# Nanobody variants against the Miro domain of C. elegans mitochondrial Rho GTPase 1

Target sequence: DDETLADVRIVLIGDEGCGKTSLVMSLLEDEWVDAVPRRLDRVLIPADVTPENVTTSIVDLSIKEEDENWIVSEIRQANVICVVYSVTDESTVDGIQTKWLPLIRQSFGEYHETPVILVGNKSDGTANNTDKILPIMEANTEVETCVECSARTMKNVSEIFYYAQKAV

Starting nanobody, numbered sequentially: EVQLVESGGGLVQPGGSLTLSCAASGSIDGIDKMAWYRQAPGKKRELVAGITPDGGPNYMDSVKGRFTISRDNAKNSVYLQMNSLRAEDTAVYYCTAFVEDPEGGLNWRYWGQGTLVTVSS

This is the structural model for those sequences.
Amino acid sequence: DDETLADVRIVLIGDEGCGKTSLVMSLLEDEWVDAVPRRLDRVLIPADVTPENVTTSIVDLSIKEEDENWIVSEIRQANVICVVYSVTDESTVDGIQTKWLPLIRQSFGEYHETPVILVGNKSDGTANNTDKILPIMEANTEVETCVECSARTMKNVSEIFYYAQKAV
Amino acid sequence: EVQLVESGGGLVQPGGSLTLSCAASGSIDGIDKMAWYRQAPGKKRELVAGITPDGGPNYMDSVKGRFTISRDNAKNSVYLQMNSLRAEDTAVYYCTAFVEDPEGGLNWRYWGQGTLVTVSS
Repeated sequence: DDETLADVRIVLIGDEGCGKTSLVMSLLEDEWVDAVPRRLDRVLIPADVTPENVTTSIVDLSIKEEDENWIVSEIRQANVICVVYSVTDESTVDGIQTKWLPLIRQSFGEYHETPVILVGNKSDGTANNTDKILPIMEANTEVETCVECSARTMKNVSEIFYYAQKAV
Repeated sequence: EVQLVESGGGLVQPGGSLTLSCAASGSIDGIDKMAWYRQAPGKKRELVAGITPDGGPNYMDSVKGRFTISRDNAKNSVYLQMNSLRAEDTAVYYCTAFVEDPEGGLNWRYWGQGTLVTVSS
């Protein structure tokens, strides 16, 4: 039927190599999802595979050479914007304030209340960036929460969707 | 869930002083940094001051030397002493708390309802 309608629209942005594809694939590896590799801009996740039983659309905006109007349109339609960084790569943490939050603000043209969630991927040990993350959240009020997760171990991956829904 | 309740706002003359208070209740385990923000009419909400659990403060430049943030961890409360108030300090002031999951990685921000400070010229 009409699976293009999603209850929650999630936009993912972040540097290449920070694990966005791994996060999406970790969710899709549940036994009830299509096993065919996805290379599309948009992934539609059926409600019965999500923690809150809510149909979810995920769009990865880090794909090169995207139409600027399309990027702006997706950001403006999002219920939640996830800025993904790598816990083990400090440059991706720096990119939150220097690259991704400015892009989001620019897309709205004025103050907007769409929540931003920081998603720290590759959380697998003692390394973390909490001391850099709290100042970022402190300085940028659109950032509602930060979830550190690991697509490799599935740690907190489902929590991303729960908190995205709760933020709406 | 954390609930934050601000108090101490009001009307003051330029050069006056106020002390804002904010008490946290509910699921207060894991409260890390606490902060005060303010929002003037037609302006974006901006950080005023923050304070770590160990008492390390930070301030925006325009209030440094005039405002003092402090916290009482036993009461789960944060305070903002505002001295030498100016008309541009007029705003709704909001208390925030950042909550960290002890097992790492989750940092929620909670907001109070705000308390109005008016500095009449």

All structures and binding effects described here came from computation, not measurement.

1. The first candidate changed binder Lys33 to His in CDR1. The lysine lay against target Glu138 and formed a salt bridge with it. Computed binding went down sharply, and the starting design remained the parent sequence. The mutant could not be placed reliably on the target, so no contacts explained the drop.

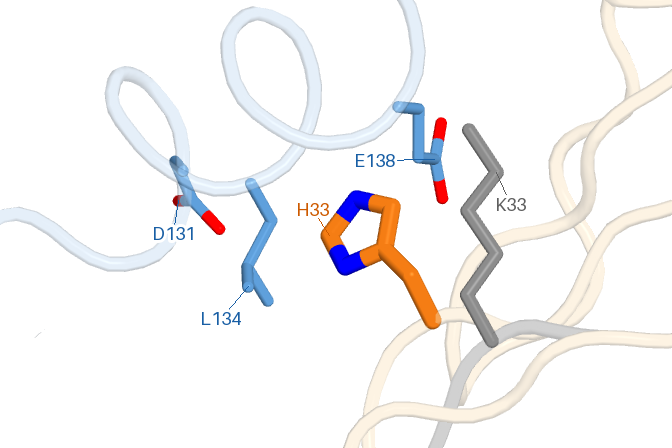
Lys33 to His near target Asp131, Leu134 and Glu138, with the old side chain gray, the new one orange and target residues blue. These views use one predicted model apiece and draw its polar contacts as dashes; some don't hold up in repeat predictions, and the text doesn't count them.

2. In CDR2, binder Gly50, which only grazed target Glu138, was mutated to Gln. This was expected to hurt badly and was dropped. The glutamine hardly touched Glu138 either, but the binder shifted, and its Tyr37 lost contact with target Glu138 and Thr141. There was probably too little room for the larger side chain.

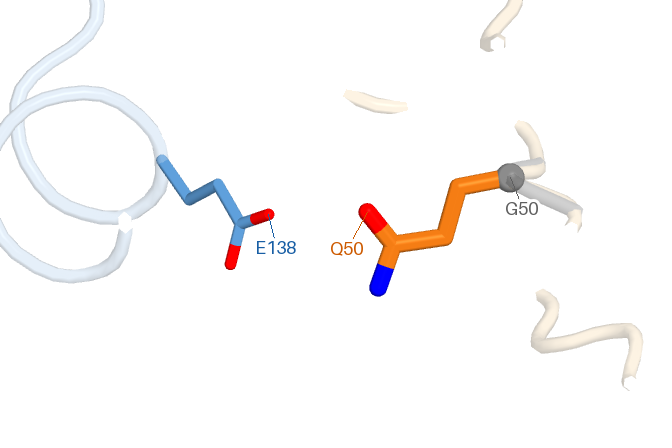
Gly50 to Gln near target Glu138, with the old binder overlaid on the new pose.

3. This candidate changed binder Gly104 to Ala in CDR3, where the glycine brushed target Asn156. Computed binding went up, and the mutation entered the parent sequence. The alanine's backbone formed a hydrogen bond with Asn156, perhaps because the less flexible residue steadied the loop in a suitable shape.

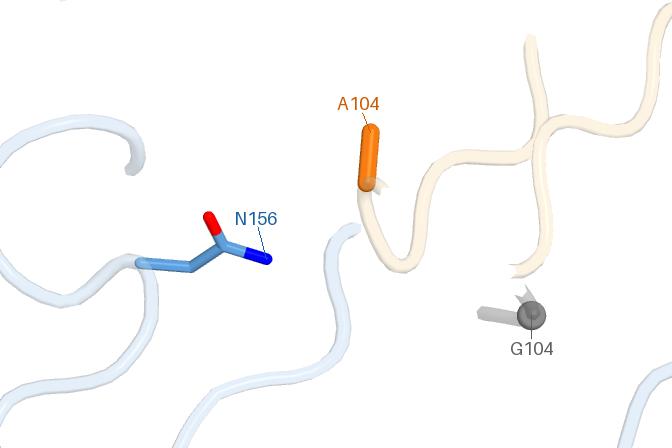
Gly104 to Ala near target Asn156, with the old binder overlaid on the new pose.

4. Binder Ala104, with its backbone bond to target Asn156, was next mutated to Ser. Computed binding went down, so alanine stayed. The serine's backbone bonded to target Lys122 instead, and the backbone hydrogen bond between binder Gly105 and target Glu148 disappeared. The hydroxyl may have favored a loop arrangement whose new contacts did not repay these losses.

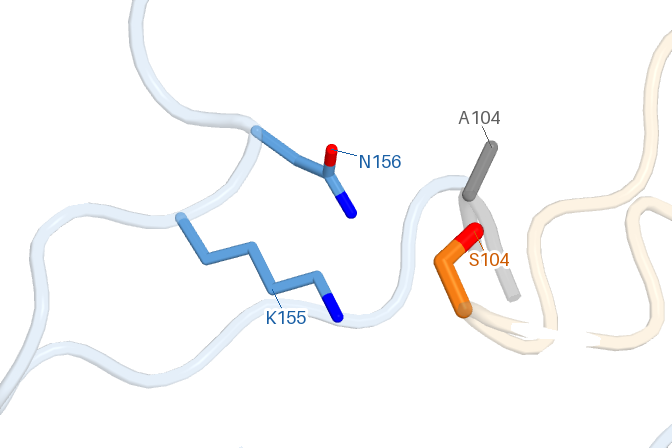
Ala104 to Ser beside target Lys155 and Asn156.

5. Three CDR3 mutations came together: Glu100 to Val, Ala104 to Thr and Asn107 to Ile. Glu100 had hydrogen-bonded to target Thr130 and Ala104 to target Asn156, while Asn107 touched target Leu134 and paired with the backbone of target Cys146. The combination was expected to help, and all three were carried forward. Val100 rested on target Thr130 and Leu134. Ile107 kept the backbone pairing and nestled against target Ile133, Leu134, Met137 and Cys146. Better coverage of this hydrophobic patch was a likely reason, although the candidate isolated no single mutation. The bond from binder Gly105 to target Glu148 was lost.

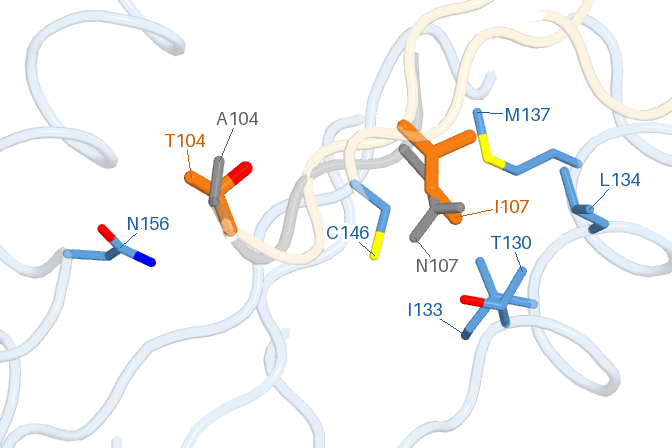
Asn107 to Ile and Ala104 to Thr, with target Thr130, Ile133, Leu134, Met137, Cys146 and Asn156.

6. The binder mutations here were Lys33 to Val, Phe98 to Leu and Leu106 to Val. Lys33 had paired with target Glu138. In CDR3, Phe98 had covered target Leu134, Met137 and Glu138, and Leu106 had touched target Val147 and Tyr163. Computed binding barely moved, and the parent sequence was retained. The smaller side chains reached the same target residues, though the salt bridge was gone. Either each change was tolerated or their effects cancelled.

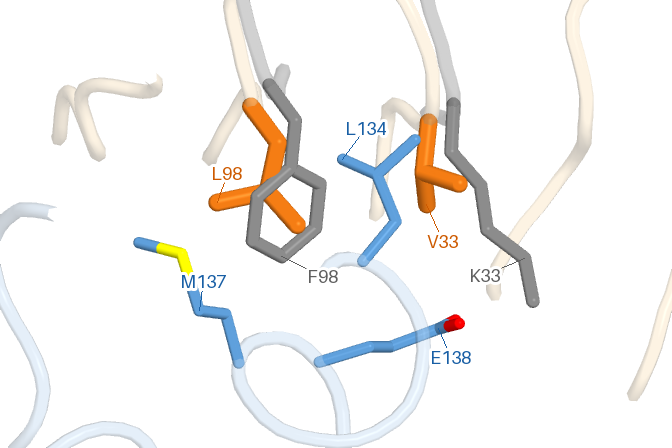
Phe98 to Leu and Lys33 to Val, with target Leu134, Met137 and Glu138.

7. Binder Trp108, a CDR3 residue lying against target Glu144, Thr145 and Tyr163, was mutated to Leu. Computed binding rose, making this the new parent sequence. Leucine still touched Thr145 and Tyr163 but added no contact that explained the gain. A smaller hydrophobic side chain may simply have fitted more easily between the target's strand and helix.

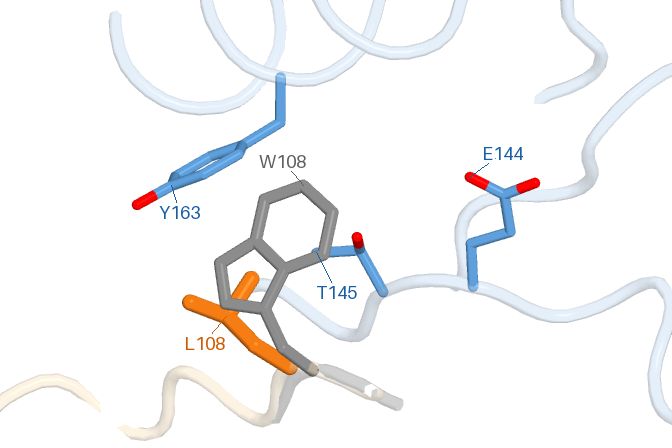
Trp108 to Leu beside target Glu144, Thr145 and Tyr163.

8. This candidate returned binder Thr104 to Ala. In the current parent's model, the threonine only skimmed target Lys122, Glu148 and Asn156. The mutation was expected to help slightly and was kept. The backbone bond to Asn156 reappeared, as did the one between binder Gly105 and target Glu148. That second bond had been lost in both the serine and threonine candidates, suggesting that alanine better suited the loop's shape.

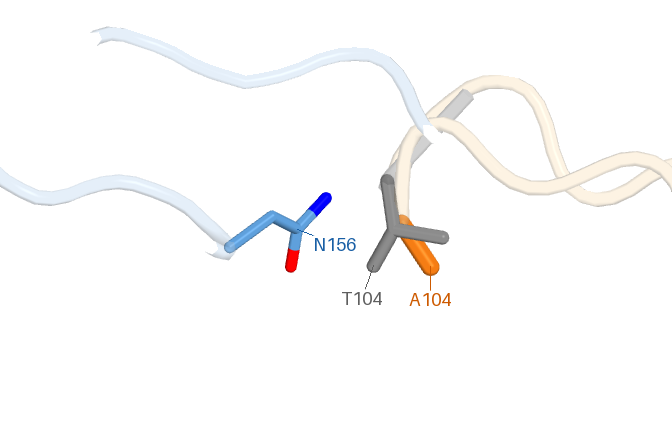
Thr104 to Ala beside target Asn156.

9. Asp32 to Leu in CDR1 was combined with Pro102 to Thr and Glu103 to Gln in CDR3. Asp32 had leaned on target Leu134, while the other two scarcely reached target Asn128 and Lys155, respectively. Computed binding fell, and none was adopted. Leu32 still touched Leu134 and the other two stayed peripheral. Binder Val100 lost contact with Leu134, and binder Asn58 lost a hydrogen bond to target Glu138. Removing proline may have loosened the loop, but the next candidate made that a doubtful explanation on its own.

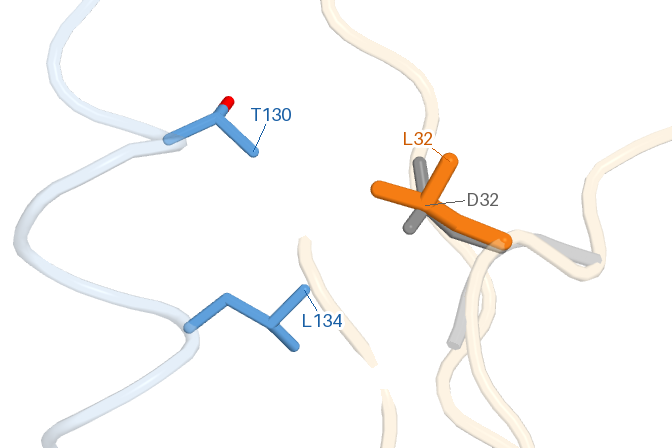
Asp32 to Leu near target Thr130 and Leu134.

10. Binder Pro102, at the fringe of target Asn128, was mutated alone to Arg. The expected effect was negligible, so proline stayed. Arginine hydrogen-bonded to Asn128, lay against target Thr130 and formed a salt bridge with target Asp131. These gains were possibly offset by the cost of ordering a long side chain and by lost contacts, including binder Asn58 with target Glu138.

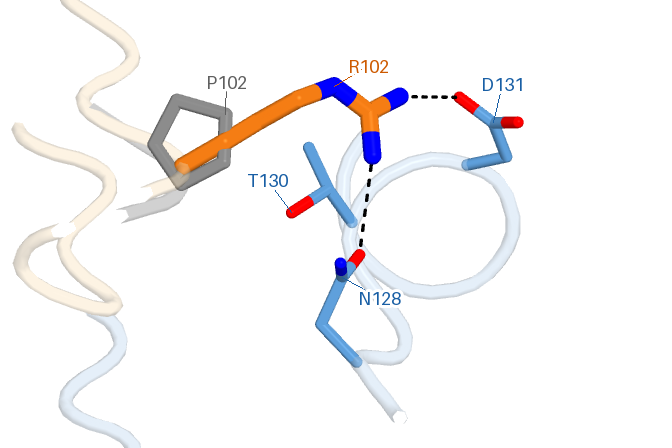
Pro102 to Arg with target Asn128, Thr130 and Asp131.

11. The next mutation was binder Glu103 to Ser, at a position in only glancing contact with target Lys155. Computed binding held about level, and the parent sequence stood. Serine was just as marginal to the interface, which suggested that this side chain contributed little.

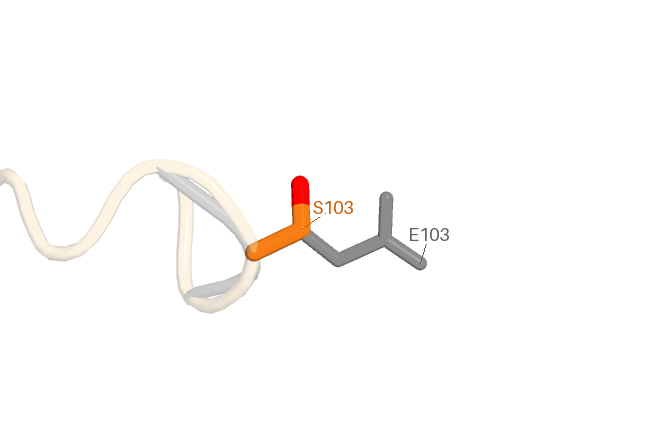
Glu103 to Ser, with no target residue close enough to be drawn.

12. Binder Lys33 to Glu reversed the charge of the residue salt-bridged to target Glu138. This was expected neither to help nor to hurt, and was not kept. Glu33 stayed against Glu138 despite their like charges, while binder Gln39 gained a hydrogen bond to target Tyr111. The salt bridge therefore seemed dispensable in this parent, and its loss an unlikely explanation for the histidine result.

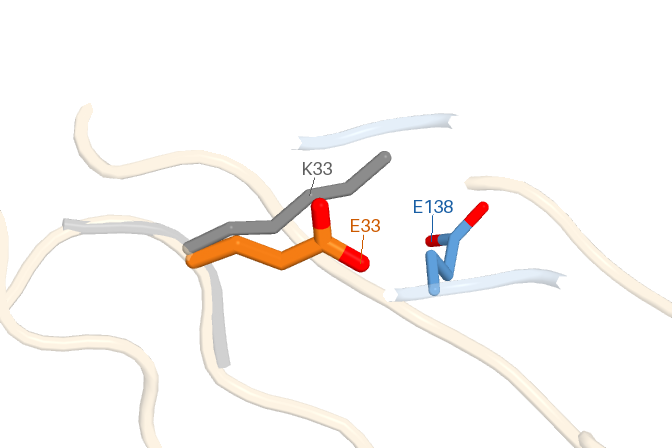
Lys33 to Glu beside target Glu138.

13. This candidate combined Gly105 to Arg, Leu106 to Ala and Leu108 to Trp in CDR3. Gly105 had paired with the backbone of target Glu148, Leu106 had touched target Val147 and Tyr163, and Leu108 had touched target Thr145 and Tyr163. Computed binding was essentially unchanged, and the parent sequence was retained. Arg105 kept the backbone pairing and added hydrogen bonds to target Ser123, Gly125 and Ala127, whereas Ala106 lost most of the leucine's packing. The arginine may have compensated for that loss and for the return of the less favored tryptophan.

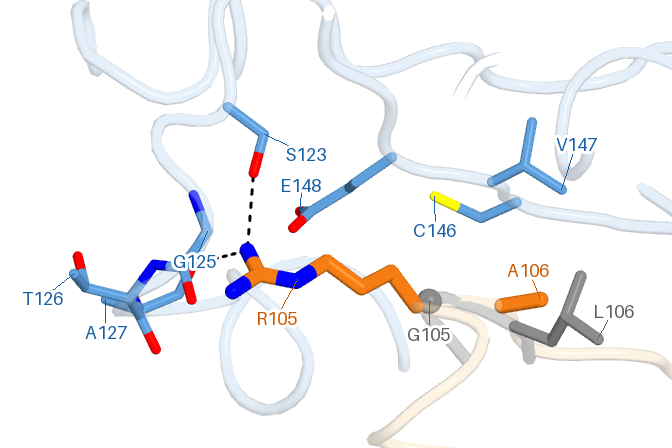
Gly105 to Arg and Leu106 to Ala, with target Ser123, Gly125, Ala127, Cys146, Val147 and Glu148.

14. Binder Lys33 to Arg preserved the positive charge facing target Glu138. There was little change in computed binding, and lysine stayed. Arginine maintained the salt bridge and lay against target Pro135, apparently an even trade.

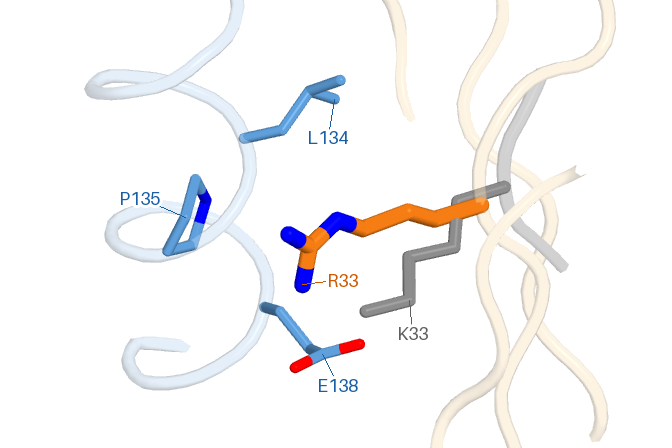
Lys33 to Arg with target Leu134, Pro135 and Glu138.

The best design overall was candidate 8, with computed binding far above that of the start. It carried Glu100 to Val, Gly104 to Ala, Asn107 to Ile and Trp108 to Leu.

Final sequence: EVQLVESGGGLVQPGGSLTLSCAASGSIDGIDKMAWYRQAPGKKRELVAGITPDGGPNYMDSVKGRFTISRDNAKNSVYLQMNSLRAEDTAVYYCTAFVVDPEAGLILRYWGQGTLVTVSS

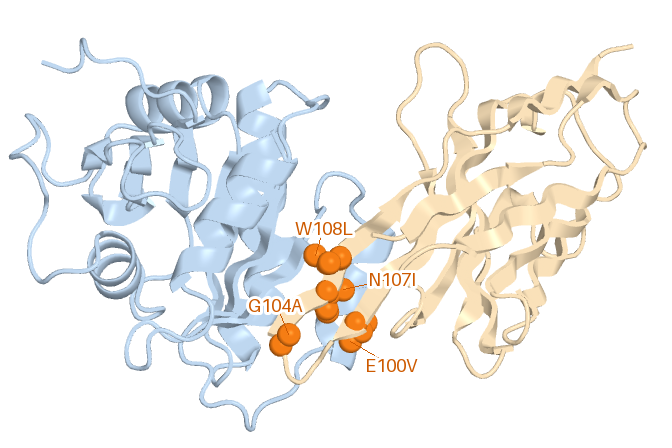
The final complex, with the target pale blue, the binder pale orange and side chains that differ from the start as orange spheres.

The predictions favored a CDR3 that ran along the target strand, with binder residues 105, 107 and 109 pairing backbone to backbone with target Glu148, Cys146 and Glu144. They favored hydrophobic side chains on either side. Binder Phe98, Val100 and Ile107 covered the target helix around Leu134 and Met137, although the valine and isoleucine were only introduced together. Binder Leu106 and Leu108 met target Tyr163, with leucine preferred to tryptophan at 108. At binder position 104, alanine did better than glycine or serine and slightly better than threonine. Binder Tyr37 and Arg109 supplied hydrogen bonds to the target backbone but were never varied.

The predictions disfavored glutamine in place of binder Gly50, histidine at 33, and the joint mutation of 32, 102 and 103. They were largely indifferent to the charge changes tried singly at binder positions 33, 102 and 103, favoring hydrophobic fit and backbone pairing over additional salt bridges.